A tryptophan on one strand of the target, followed closely by a run of acidic residues, is the landmark of this binding site. The target is a bacterial cupin 2 conserved barrel domain-containing protein, and the binder is a 63-residue minibinder with two helices and a C-terminal tail at the interface. All structures here are models, and every effect on binding is a computed estimate that no experiment has tested.

Target sequence: MSESRTSKYVVTELKMPESKQKIDDEYSKFAKRVLWMDDKVVEGAFHMNVAWYLKATASTMENVPHVHDSDEIIGFFSSDPADPWNLGGEVEIWLEDEKHVIDRSAMIFVPAGMWHCPLIITRVDRPIFHFTTVTGGKYNKAE

Starting binder sequence: MSEKTKAKLQMYSDYYDKVEKRLADPNTPDKDAEDAKEMLEILAEMMVLTLENGGDVEDLMNV

Here is the predicted structure of the unmutated complex.
């Protein structure tokens, strides 16, 4: 059976690093991963991970303040096309030492070197579509 | 202590000092000062966790 020349660029299955597979049970308590892209999934690709947020998080320490060596965009989107700008929930995210409370569909640009997080999902009235993309080939925190 | 743990502690400590300087500025608006105080508490906890876990503090969010 032959595949098309460009089939390798079309990703329809979740393929994530082994380290993330090992902790996916904890992530699954509040979210559902859909897809993961990085240079291990498709050679040369930059990173993007995509999930639905389904429940509020109970703890601020489910993520930590950090920086990346690459630019990042974080997105949160309404799941209701009839109400696309109202998030249907609320998240809090730190950009440096400033807390942002977001209840609208939003994208956040995080330049390389900018401290950000924690991210806290404080309310989920309906599923929130979420993605994070960084310009590097894999998701890494700077050390 | 490992070099990795020392580096993480130094990163958190440097960030803590930056936030503390902003909080000490008397011109900082009250809302910004409240946020800064909360971040200092978060960073203090992160430094404790970093020491307790040998520099490895895992999170779930990937953001």

The landmark is target W94, and its acidic neighbors are E96, D97 and E98. Each round mutates the current lead, initially the starting binder, and is judged against it.

Hypothetically, would M11R make the binder better or worse at binding the target?

Prediction: Neither. In the first helix, binder M11 rests against target W115 and E143. Arginine's long side chain preserves those contacts and adds a hydrogen bond to the E143 backbone, but the extra bond brings no evident gain. The starting binder remains the current lead.

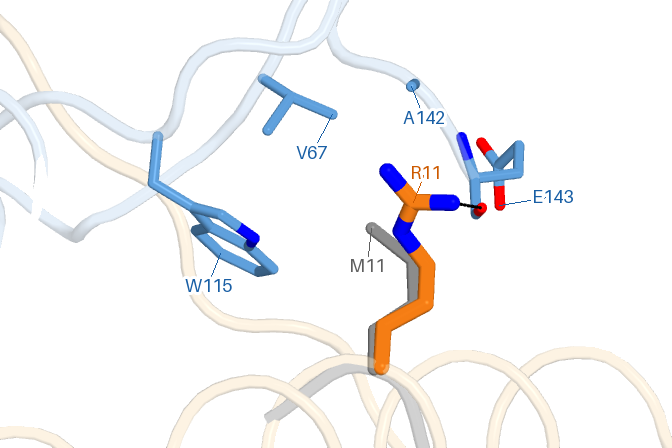
M11R beside target W115 and E143, with the old side chain in gray, the new one in orange and target residues in blue. Each close-up shows one of several predicted models, with close polar atoms joined by dashes; a bond that most other predictions lack is treated as absent in the text.

If E38F were adopted, would it be worth keeping?

Prediction: Not especially; binding barely changes. Binder E38, in the second helix, touches target W94 and forms a salt bridge with K99. Phenylalanine gives up the bridge, stays against W94 and reaches target T60, while binder I42 loses touch with W94. The gains and losses may simply cancel, and E38 stays.

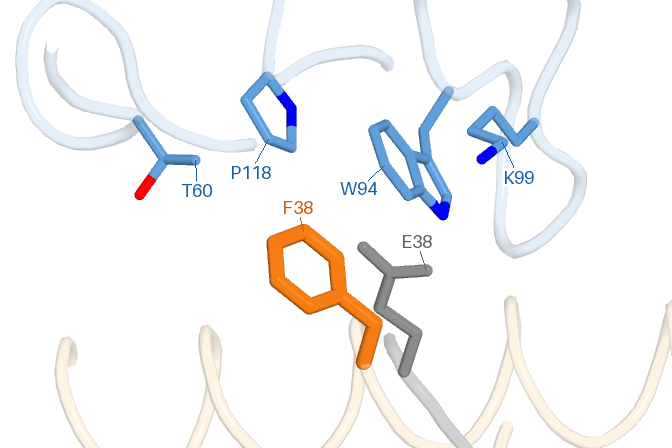
E38F with target T60, W94 and K99.

Does the Y15F variant bind the target more tightly than the current lead?

Prediction: Yes, it binds more tightly. Binder Y15, in the first helix, lies against target E96 and W115 and hydrogen bonds to the backbone of E96 and D97. Phenylalanine keeps the packing without those bonds, and binder M39 gains contact with target P65. Perhaps the hydroxyl's bonds do not repay the cost of taking it out of water. Y15F joins the current lead.

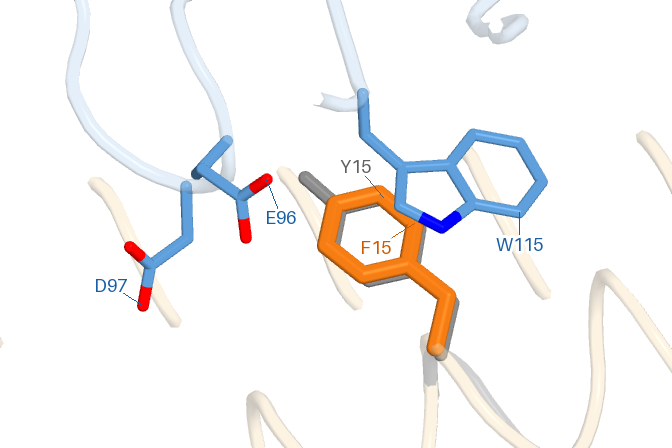
Y15F with target E96, D97 and W115.

May I ask whether L60R is bad news for binding?

Prediction: No, neither good nor bad. In the tail, binder L60 touches target I23, E26, Y27, F30 and E62. Arginine retains I23, E26 and a backbone hydrogen bond to E62, but leaves the aromatic rings. A positive charge near acidic E26 could make up for the lost packing, although no salt bridge appears. L60 stays.

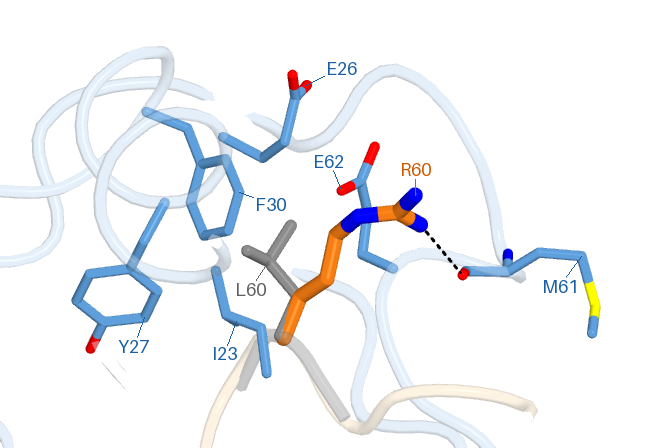
L60R with target I23, E26, Y27, F30 and E62.

Is M46R an upgrade?

Prediction: No, more of a sidegrade. Binder M46, in the second helix, lies over target M61, V64 and P65. Arginine drops P65 but hydrogen bonds to the backbone of target M61. Meanwhile the binder's own M61 loses contact with target Y53 and I121. The exchange appears roughly even, and the current lead stands.

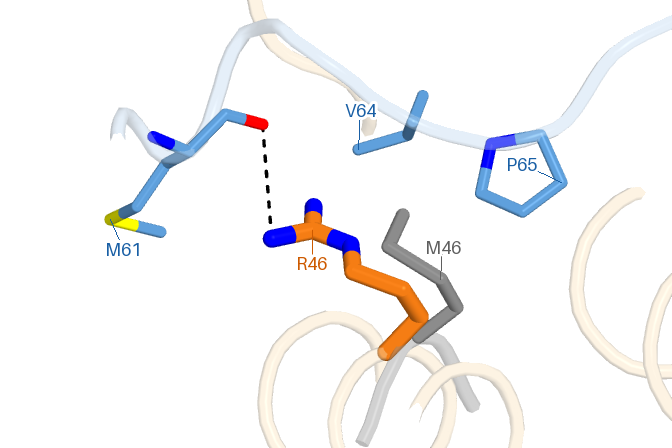
M46R with target M61, V64 and P65.

Would D35N, hypothetically, leave the binder better or worse off?

Prediction: Neither better nor worse. Binder D35, in the second helix, touches target W94 and hydrogen bonds to the K99 backbone. Asparagine, similar in size but uncharged, keeps only the W94 contact. This suggests that neither the charge nor that bond is essential. The mutation is not carried forward.

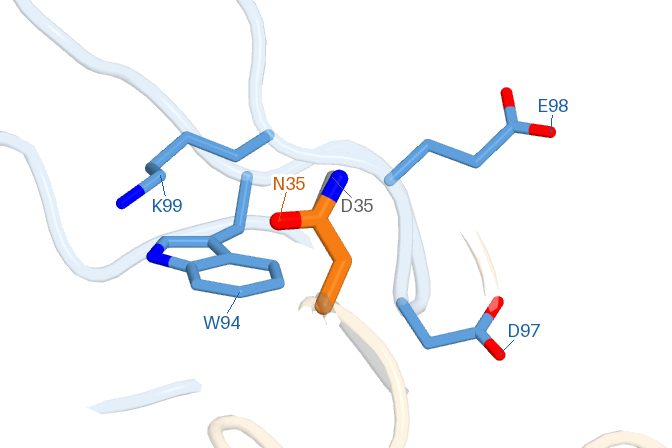
D35N with target W94, D97, E98 and K99.

If V19H+M61Y were adopted, would the pair be worth keeping?

Prediction: No, binding declines sharply. In the first helix, histidine keeps binder V19's contact with target D97 and adds a hydrogen bond to it. In the tail, binder M61 fits among target F30, Y53, N63, L119 and I121; tyrosine loses Y53 and I121 and hydrogen bonds to target T57. A rigid ring may fit this largely hydrophobic pocket less well than flexible methionine, but neither mutation is tested alone. Both are dropped.

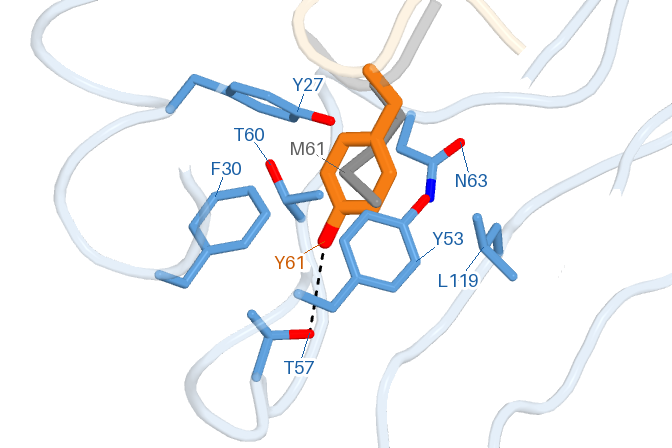
M61Y with target F30, Y53, T57, N63 and L119.

Does the M39L variant hold the target more tightly than the current lead?

Prediction: No; binding is weaker. From the second helix, binder M39 spans target P65, W94 and D97. Leucine no longer reaches P65, and nearby binder D35 loses its W94 contact and its bond to the K99 backbone. Both side chains are hydrophobic, so the shorter, branched shape is the likely problem. M39 stays.

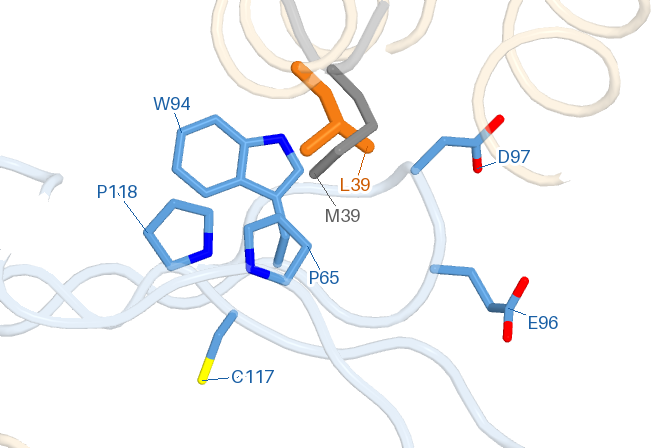
M39L with target P65, W94 and D97.

Would you mind telling me whether E38R is bad news for binding?

Prediction: It is neither good news nor bad. Reversing the charge removes binder E38's salt bridge to target K99, while arginine still leans on W94. Glutamate, phenylalanine and arginine all touch that ring and fare alike, which suggests that charge matters little here. The current lead is unchanged.

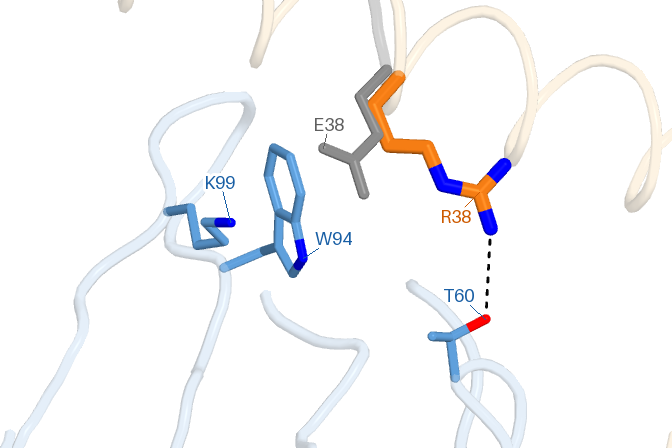
E38R with target T60, W94 and K99.

Is D32Q an upgrade?

Prediction: Yes, an upgrade. Binder D32, in the second helix, places a negative charge close to target E98. Neutral glutamine only grazes E98, so relief from repulsion is the likely benefit. Binder R22 also trades its salt bridge with E98 for one with target E96. The current lead now carries Y15F+D32Q.

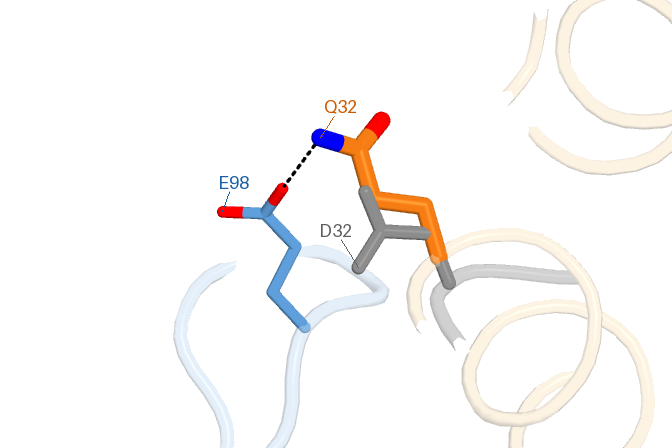
D32Q with target E98.

Hypothetically, would A36D improve binding or worsen it?

Prediction: It makes binding much worse. Binder A36, in the second helix, just brushes target D97, and aspartate finds no stable partner. Binder V19 loses contact with D97, R22 loses its bridge to target E96, and D35 loses its bond to the target K99 backbone. A larger, negative side chain facing the acidic loop probably unsettles the whole neighborhood. A36 stays.

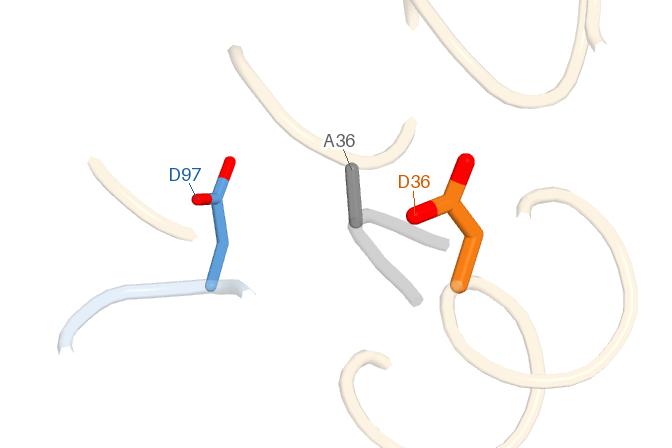
A36D with target D97.

If Q32D+D35E were adopted, would binding benefit?

Prediction: No, binding declines. Aspartate at binder position 32 again sits near the like charge of target E98. Glutamate at position 35 keeps the contacts with target W94 and K99, including the backbone hydrogen bond, but loses E98. The restored repulsion fits the earlier D32Q result, though D35E may also contribute. Neither is kept.

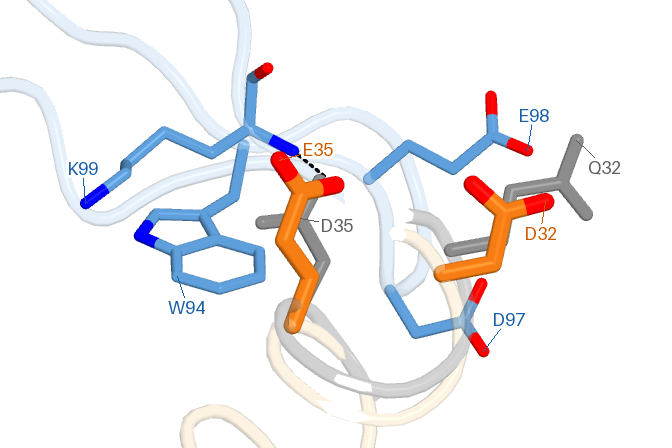
Q32D+D35E with target W94, D97, E98 and K99.

Does the K18Q+V57T variant bind more tightly than the current lead?

Prediction: No, binding is essentially unchanged. Binder K18, in the first helix, forms a salt bridge with target E96, whereas glutamine makes no lasting contact. In the tail, binder V57 skims target V64 and K141, and the similarly shaped threonine skims only V64. These contacts seem to add little, and the current lead stands.

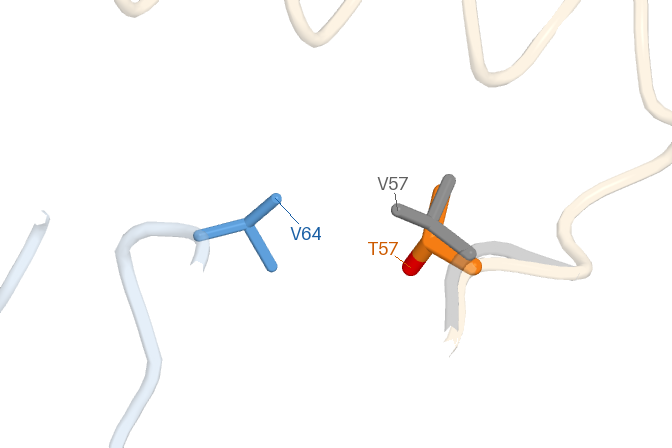
V57T with target V64.

May I ask whether L60R is bad news now that the current lead includes D32Q?

Prediction: No, neither good nor bad. Arginine loses binder L60's contact with target F30 but keeps I23, E26 and E62, along with the backbone bond to E62. Further along the tail, binder N62 and V63 lose backbone hydrogen bonds to target T132 and H68, respectively, at no evident net cost. L60 is again retained.

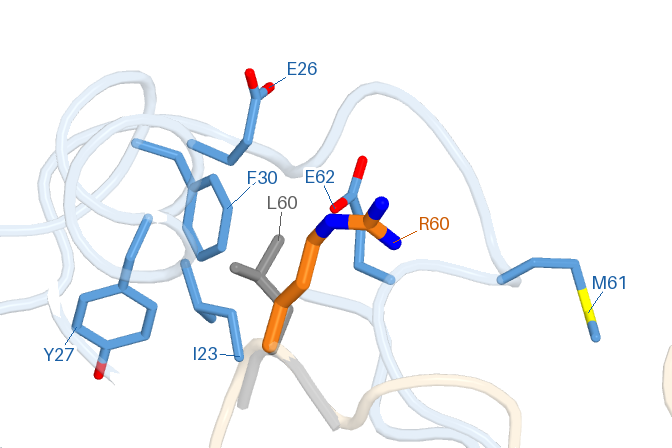
L60R with target I23, E26, F30 and E62.

Is K18E+L60V an upgrade?

Prediction: No, a sidegrade. Glutamate at binder position 18 forfeits the salt bridge to target E96 and makes no lasting contact, so its charge may lie too far away to matter. Valine, though smaller, reproduces binder L60's contacts with target I23, E26, F30 and E62. Both positions look tolerant, and neither mutation is kept.

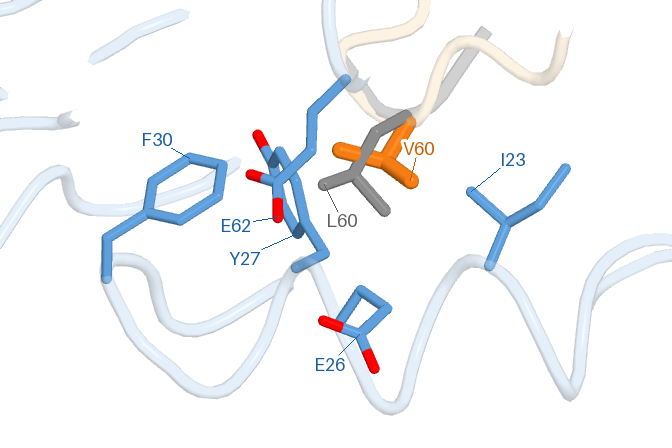
L60V with target I23, E26, F30 and E62.

Hypothetically, would F15V+I42V make for a better binder or a worse one?

Prediction: Worse. Valine at binder position 15 still touches target W115 but no longer E96. In the second helix, binder I42 meets target P65, W94 and P118, and valine falls short of W94. Binder Y12 also loses W115. Shrinking both side chains probably loosens the packing, though the blame cannot be divided. Both are dropped.

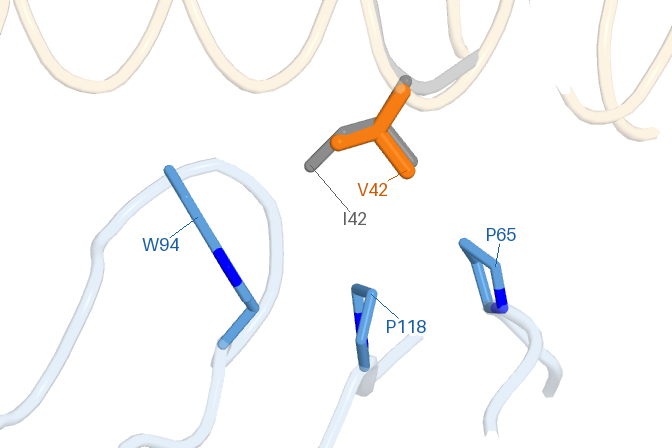
I42V with target P65, W94 and P118.

If M46A+E58V were adopted, would the pair be worth keeping?

Prediction: Yes, binding improves. Alanine keeps binder M46's contact with target V64 but gives up P65, which now touches binder M39 and accepts a backbone hydrogen bond from binder Y12. In the tail, E58 only grazes target I23 and K141, whereas valine settles against target E62. Less bulk may let the helices sit closer, and losing a negative charge near E62 may help, but the effects cannot be separated. Both are kept.

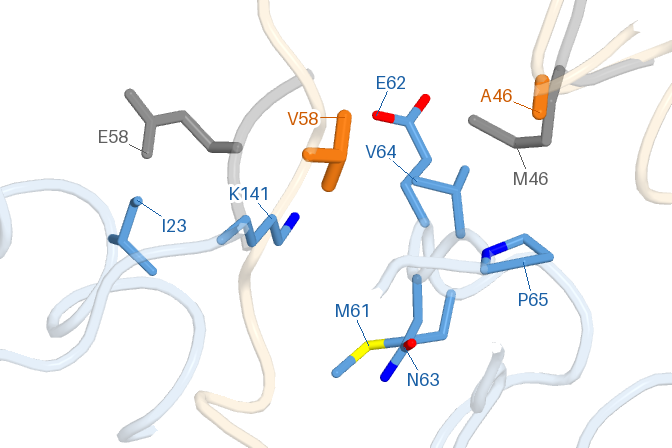
M46A+E58V with target E62, V64 and P65.

The best design overall carries Y15F+D32Q+M46A+E58V. It is predicted to bind far better than the starting binder, and its interface is modeled with confidence.

Final binder sequence: MSEKTKAKLQMYSDFYDKVEKRLADPNTPDKQAEDAKEMLEILAEAMVLTLENGGDVVDLMNV

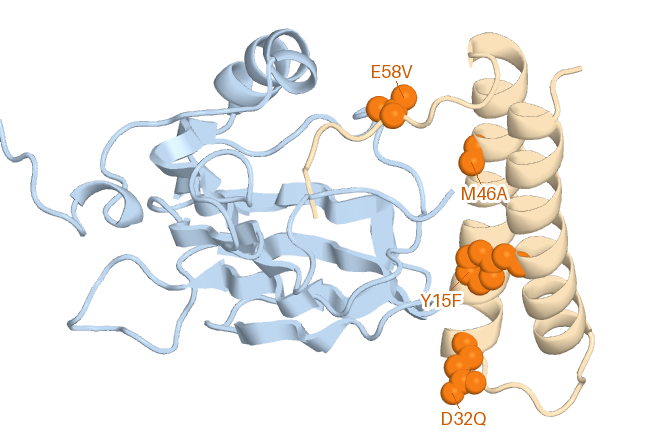
The final complex, with the target in pale blue, the binder in pale orange and the side chains that differ from the start as orange spheres.

So what does this target want from a binder? The predictions favor hydrophobic side chains with enough reach around target P65, W94 and W115: methionine at binder position 39 and phenylalanine at 15, with isoleucine the safer choice at 42. Facing the acidic stretch from target E96 to E98, they favor neutral glutamine at binder position 32 and small alanine at 36. Alanine at 46 and valine at 58 are favored as a pair.

In the models, the tail supplies another anchor. Binder M61 occupies the pocket lined by target F30, Y53, L119 and I121. Binder N62 hydrogen bonds to target R33 and N49, and the backbone of binder V63 to target H66, H68, H116 and Y139, though neither N62 nor V63 is varied. Binder positions 11, 18, 38 and 60 tolerate the substitutions tried.

The predictions argue against aspartate at binder position 32 and especially 36, leucine at 39, and the pairs V19H+M61Y and F15V+I42V. Overall, they favor a snug fit and less negative charge facing the acidic stretch over extra hydrogen bonds.